Nanobody swaps against Mameliella NADH dehydrogenase subunit N

The surface covered by this nanobody was an acidic, partly aromatic helical stretch and a neighbouring strand on NADH dehydrogenase subunit N from Mameliella. All structures were computer models, and all effects on binding were predicted from them rather than measured.

The target sequence, possibly one domain of the protein: MIRAALLLCAFCASPVLAQEMTLSERLRALSAPAPTDFYEDERQGDLDLIASHAPALFGDDGAVIVMFSGPECGSCGTAWTDLQDMAQAQGVPVRLLDTGEPENAALMQALTLDTLPSYVMRDRLIRGEMPAFVLGRYLAE

The starting nanobody: QLQLVESGGGLVQAGGSMRLSCAASRNVINLVVGWHRQAPGKQRELVAKIGRRKTTYADSVKGRFTISRDNTKNTVYLQMNSLKVEDTAVYYCAAYSSGMPEVYWGQGTQVTVSS

Here is the predicted structure of the unmutated complex.
């Protein structure tokens, strides 16, 4: 009895999702909206903000990643060094905007960025620290 | 890590009102925060979403539900009025910002509307 109960408990985690659904319920589940729709309109708003500030962000040299840093950011030094190492390994230009400069602080605010570090690419805003290998993966997309 | 804790669920009569709260472990001013619900045997669906620019509602709740944000309390609310039996579900708070590796979810709170 106890061993059979433990086996039933082990199977409870796996079969619950499949065994209680009819075919028609499964078909309705397949037609339901995907969770990724959650952010799409915010993504388009981010793209519009980036485009409207692109000269100030990326400069004439065409940086592909811009990092915001600032005076009260304990992790920004390491984050910048890691970004520079990844960028050099991939042969891409990156740019630092230090919010100690008023024009950079204003730009960060205009982009609705409120966390240091933050990153800007032409196709996304990244709010908060991101490992450099993830940033490199985004470039390959 | 972002943590989200829902509260305010329970049993309510049809036609009644209820307010759900989603307390976040950091400020929510620039997060996209949404309420989702999952009724038994159904997929999780978006109910209401508050972003930086706009607020979105599922058609089934427009005019009855209101999402709002109190940035001083790091809390997002769902005010549910004119509740119907079909609003019975587990309600989940979710939050996201661009560059986060995933959507962060709360544990859920049960809402039961009795006829």

Residues were numbered sequentially along each chain, not by an antibody scheme. At the start, binder V32, H36, L46, K49 and Y96 gathered around target F38, while K49, R52 and R53 of CDR2 formed salt bridges with the target's acidic residues. Each mutant carried one swap and was compared with the current lead, the best design up to that point.

The swap of M to L at position 100, in CDR3, was predicted to improve binding. Methionine had only grazed target M130, whereas leucine rested against target V134 and Y138. The binder shifted, and its R53 lost contact with target E42 and G45. Better hydrophobic packing probably outweighed that loss, and this mutant became the current lead.

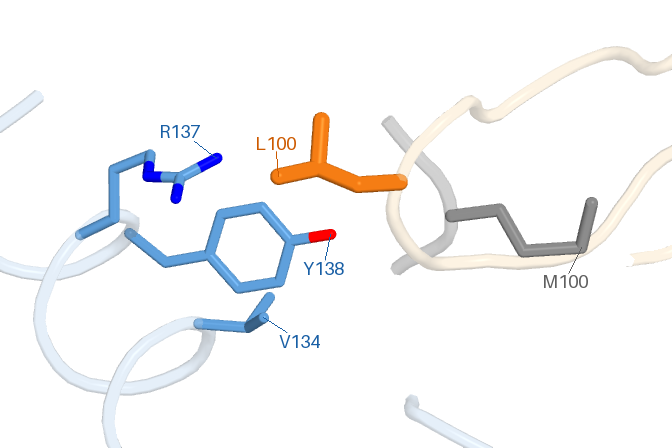
M to L at position 100 near target V134, R137 and Y138, with the old binder laid onto the new pose (old side chain gray, new orange, target residues blue). Here and below, any dashes link polar atoms that lie close in one sampled model; the text counts only contacts that most of the models share.

The modelled outcome of T to D at position 56, in CDR2, was a much less stable complex. Threonine had made no consistent contact with the target, and the mutant could not be placed reliably, so the contacts offered no explanation. Repulsion from the acidic helix was one possibility.

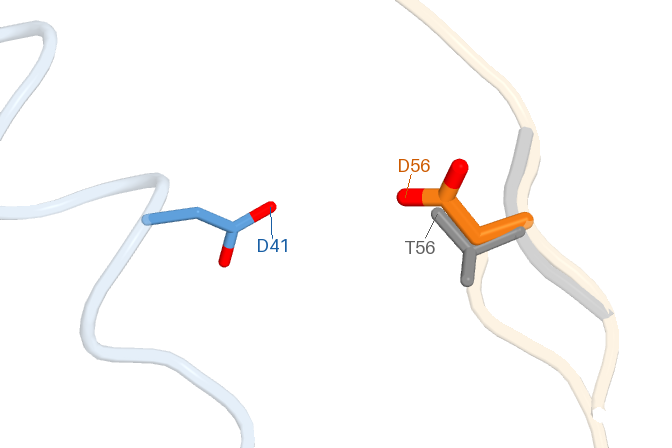
T to D at position 56, overlaid on the earlier pose, with target D41.

S to D at position 97, in CDR3, gave a binder predicted to be better than the current lead. Serine had lacked a lasting partner, but aspartate formed a salt bridge with target R127, and binder S98 gained packing against target R124. These gains apparently offset the closeness of the like-charged target D46. The swap was carried forward alongside L100.

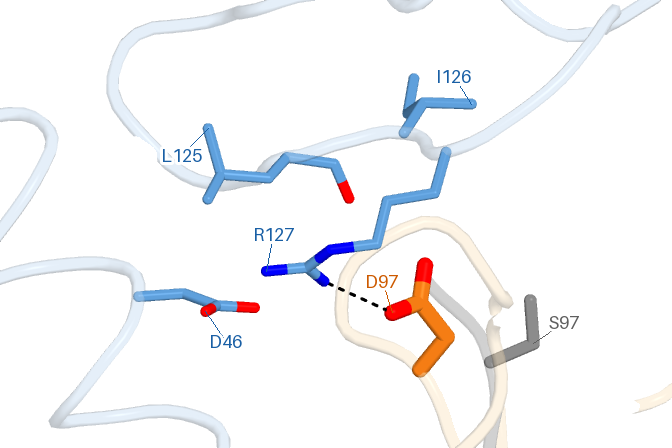
S to D at position 97, with target D46, L125, I126 and R127.

With V to T at position 33, in CDR1, predicted binding held about level. Both of these similarly shaped side chains only brushed target Y39, so the added hydroxyl probably mattered little to the interface. Valine was kept.

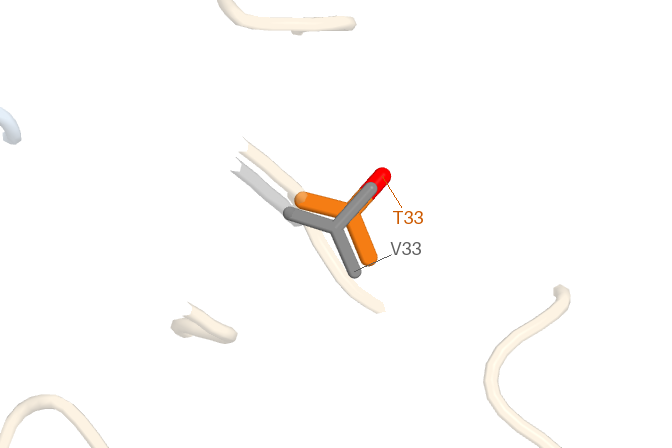
V to T at position 33, with no target residue close enough to draw.

Swapping Y to R at position 96, in CDR3, was computed to destabilize the complex severely. Tyrosine had lain against target Y39, E42 and R43 and hydrogen-bonded to R43, while arginine retained only the Y39 contact. The binder moved, gaining hydrogen bonds elsewhere but losing its D97 salt bridge and the packing of its H36 on target Y39. A flexible, charged chain seemed a poor substitute for a flat ring against the helix.

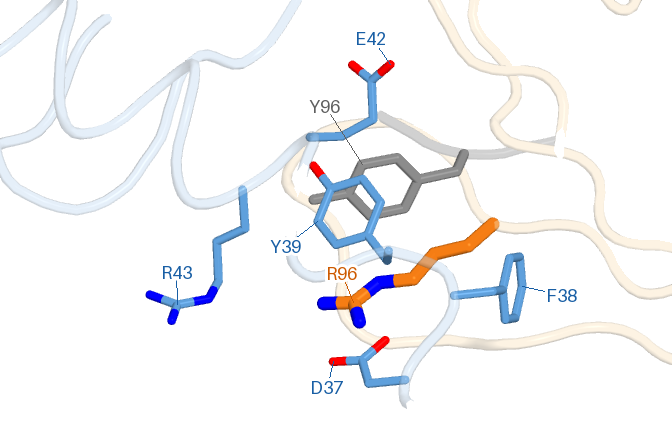
Y to R at position 96, with target F38, Y39, E42 and R43.

A to F at position 94, at the base of CDR3, was expected to make a poorer binder than the current lead. Alanine had sat against target Y39, whereas phenylalanine met target F38 in an altered pose. New CDR3 contacts appeared, but binder V32 and H36 both lost their hold on Y39. The larger side chain may have crowded that tyrosine out of its seat.

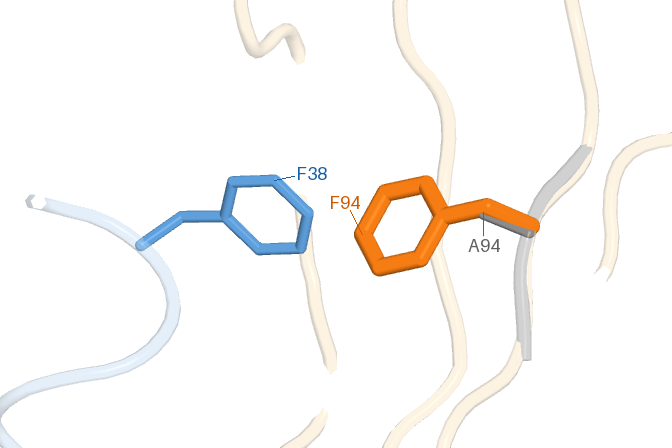
A to F at position 94 beside target F38, with the old binder laid onto the new pose.

For G to Y at position 34, in CDR1, the predicted consequence was far weaker binding. Glycine had lain at the edge of contact with target Y39, and with tyrosine no dependable binding arrangement emerged. The missing side chain of glycine had plausibly left room for the target's ring.

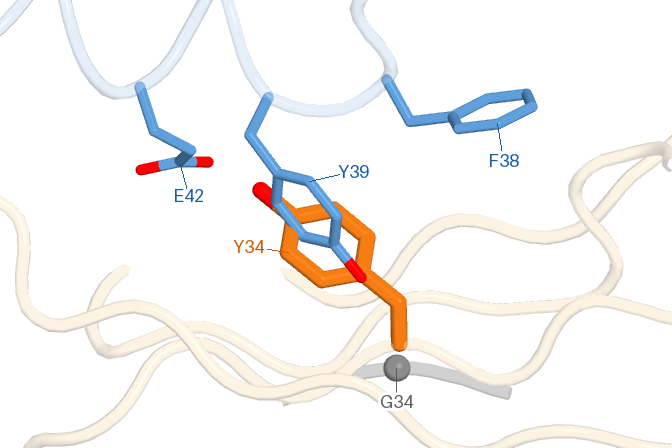
G to Y at position 34, overlaid on the earlier pose, with target F38, Y39 and E42.

The computed outcome of G to P at position 51, in CDR2, was a less stable complex. Proline pressed against target E42, which glycine had scarcely reached, but the backbone of binder R52 lost its hydrogen bond to that same glutamate. Proline restricts backbone geometry, and it may have bent the loop away from the shape that bond needed.

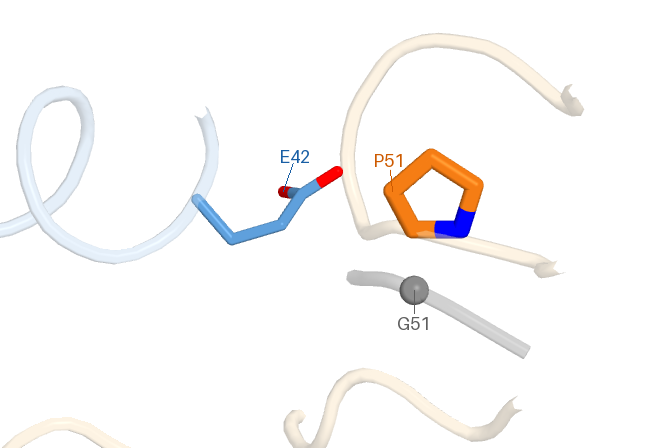
G to P at position 51, with target E42.

G to R at position 34 gave a binder predicted to be far poorer than the current lead. Glycine's light touch on target Y39 again gave way to a model with no reliable pose. Since an aromatic and a charged side chain fared alike, lack of space was the simplest reading, although a backbone need for glycine was also possible.

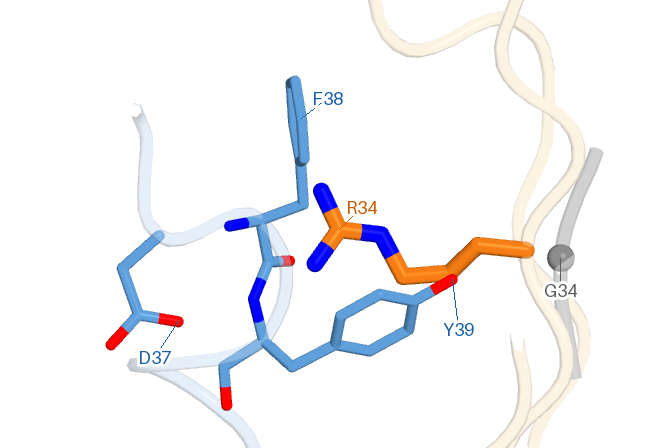
G to R at position 34, overlaid on the earlier pose, with target D37, F38 and Y39.

With P to D at position 101, in CDR3, predicted binding improved greatly. Proline had hardly met target Y138, while aspartate settled against target T36 and R43. Binder N30 gained a hydrogen bond to the backbone of target R127, binder S98 also bonded to R127, and binder Y96 reached target T36. In exchange, binder S98 left target R124, and binder D97 lost both its salt bridge and its unfavorable closeness to target D46. Removing proline may have let the loop reseat, and the negative charge may have suited R43, though no salt bridge was seen there. This mutant became the current lead.

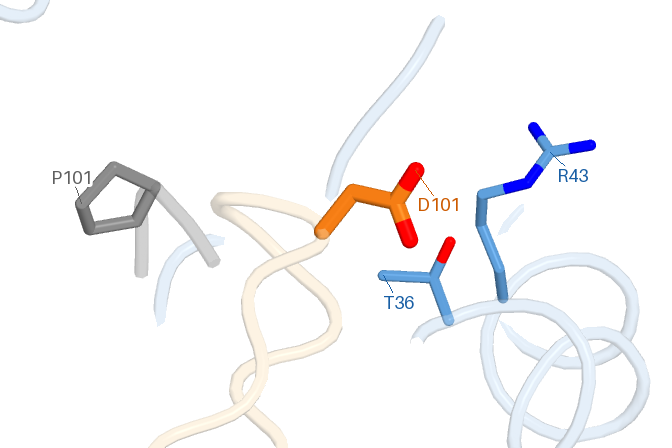
P to D at position 101 near target T36 and R43, with the old binder laid onto the new pose.

Swapping L to G at position 100 strongly destabilized the modelled complex. Leucine had by then been nestled against target M130 and Y138, whereas glycine merely skimmed target D37. The binder shifted and found other contacts, but its H36 parted from target Y39 and its N30 lost the bond to target R127. This suggested that leucine served as a hydrophobic anchor for the whole pose.

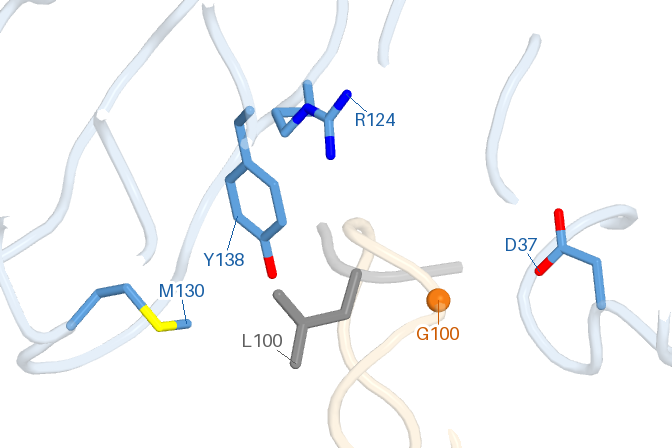
L to G at position 100, with target D37, R124, M130 and Y138.

V to R at position 32, in CDR1, was expected to give a far poorer binder than the current lead. Valine had fitted against target Y39 and E42. Arginine formed a salt bridge with E42 but gave up Y39 and brought positive charge near target R127, with which binder R52 lost contact. The new ion pair apparently could not repay the lost packing and added repulsion.

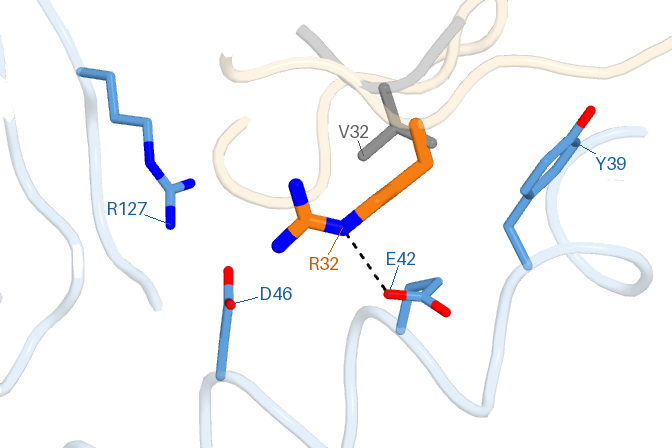
V to R at position 32, with target Y39, E42, D46 and R127.

For Y to F at position 96, the prediction was weaker binding. Both rings lay against target T36, Y39 and E42, so the contacts did not explain the difference. The swap removed only a hydroxyl, which pointed to some polar role for that group.

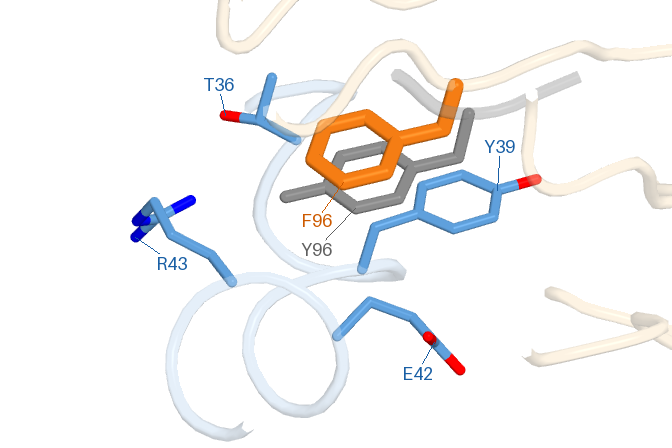
Y to F at position 96, with target T36, Y39, E42 and R43.

The modelled outcome of G to Y at position 99, in CDR3, was a far less stable complex. Glycine's backbone hydrogen bond to target R124 was replaced by packing against that residue. Binder S98 also lost its bonds to target D46 and R127, and binder Y96 came off target E42. The loop probably needed glycine's small size or flexibility to hold its neighbours in place.

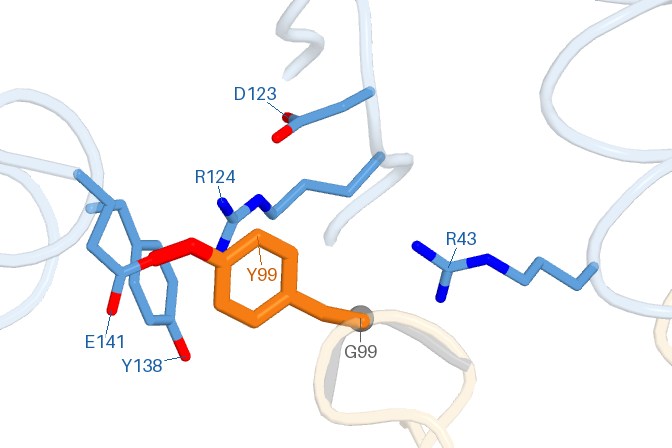
G to Y at position 99 near target R43, R124 and Y138, with the old binder laid onto the new pose.

S to K at position 98, in CDR3, gave a binder predicted to be poorer than the current lead. Serine had hydrogen-bonded to both target D46 and R127, while lysine paired with D46 but put like charge beside R127. Binder K49, R52 and K54 gained salt bridges, yet R52 lost its backbone bond to target E42 and its packing on R127, and binder Y96 also left E42. A small neutral hydroxyl seemed better suited to a spot between opposite charges.

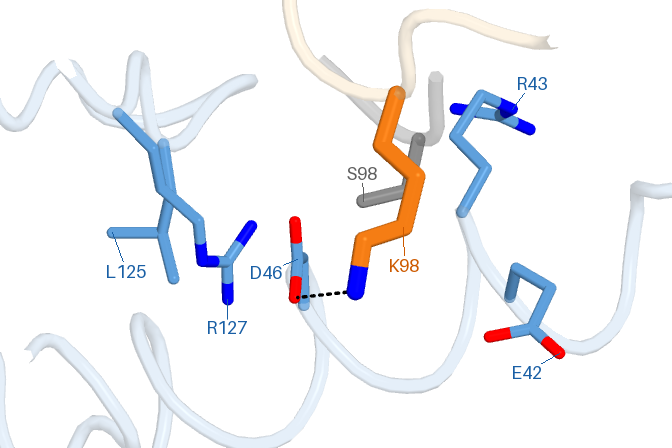
S to K at position 98, with target E42, D46 and R127.

The best design overall combined S to D at position 97, M to L at position 100 and P to D at position 101, and was predicted to bind far better than the start, with a confidently modelled interface.

Its sequence: QLQLVESGGGLVQAGGSMRLSCAASRNVINLVVGWHRQAPGKQRELVAKIGRRKTTYADSVKGRFTISRDNTKNTVYLQMNSLKVEDTAVYYCAAYDSGLDEVYWGQGTQVTVSS

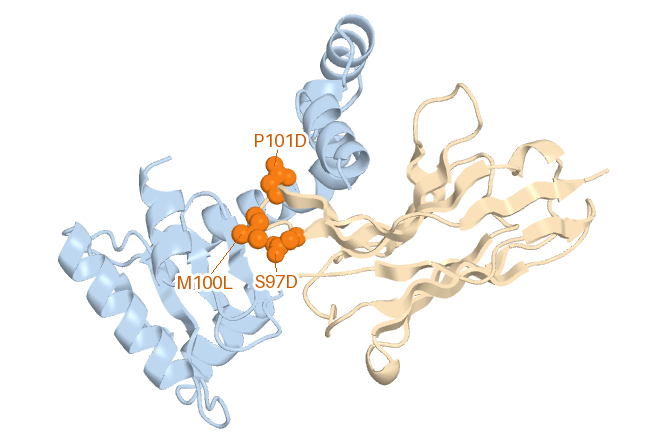
The whole final complex, with the target pale blue, the binder pale orange and the side chains that differ from the start as orange spheres.

Against this target, the predictions favored a close fit around its F38 and Y39, supplied by binder V32, H36, L46, K49 and a tyrosine at 96, with small residues at 34 and 94. In CDR3 they also favored serine at 98 between target D46 and R127, glycine at 99 bonding to target R124, hydrophobic leucine at 100 against target M130 and Y138, and aspartate at 101 beside target T36 and R43. Aspartate at 97 helped when introduced, although its salt bridge did not persist. They argued against bulk at 34, 94 or 99, proline at 51, aspartate at 56 and removal of the side chain at 100. Despite the acidic helix, they also disfavored long positive side chains at 32, 96 and 98, even where these added a salt bridge.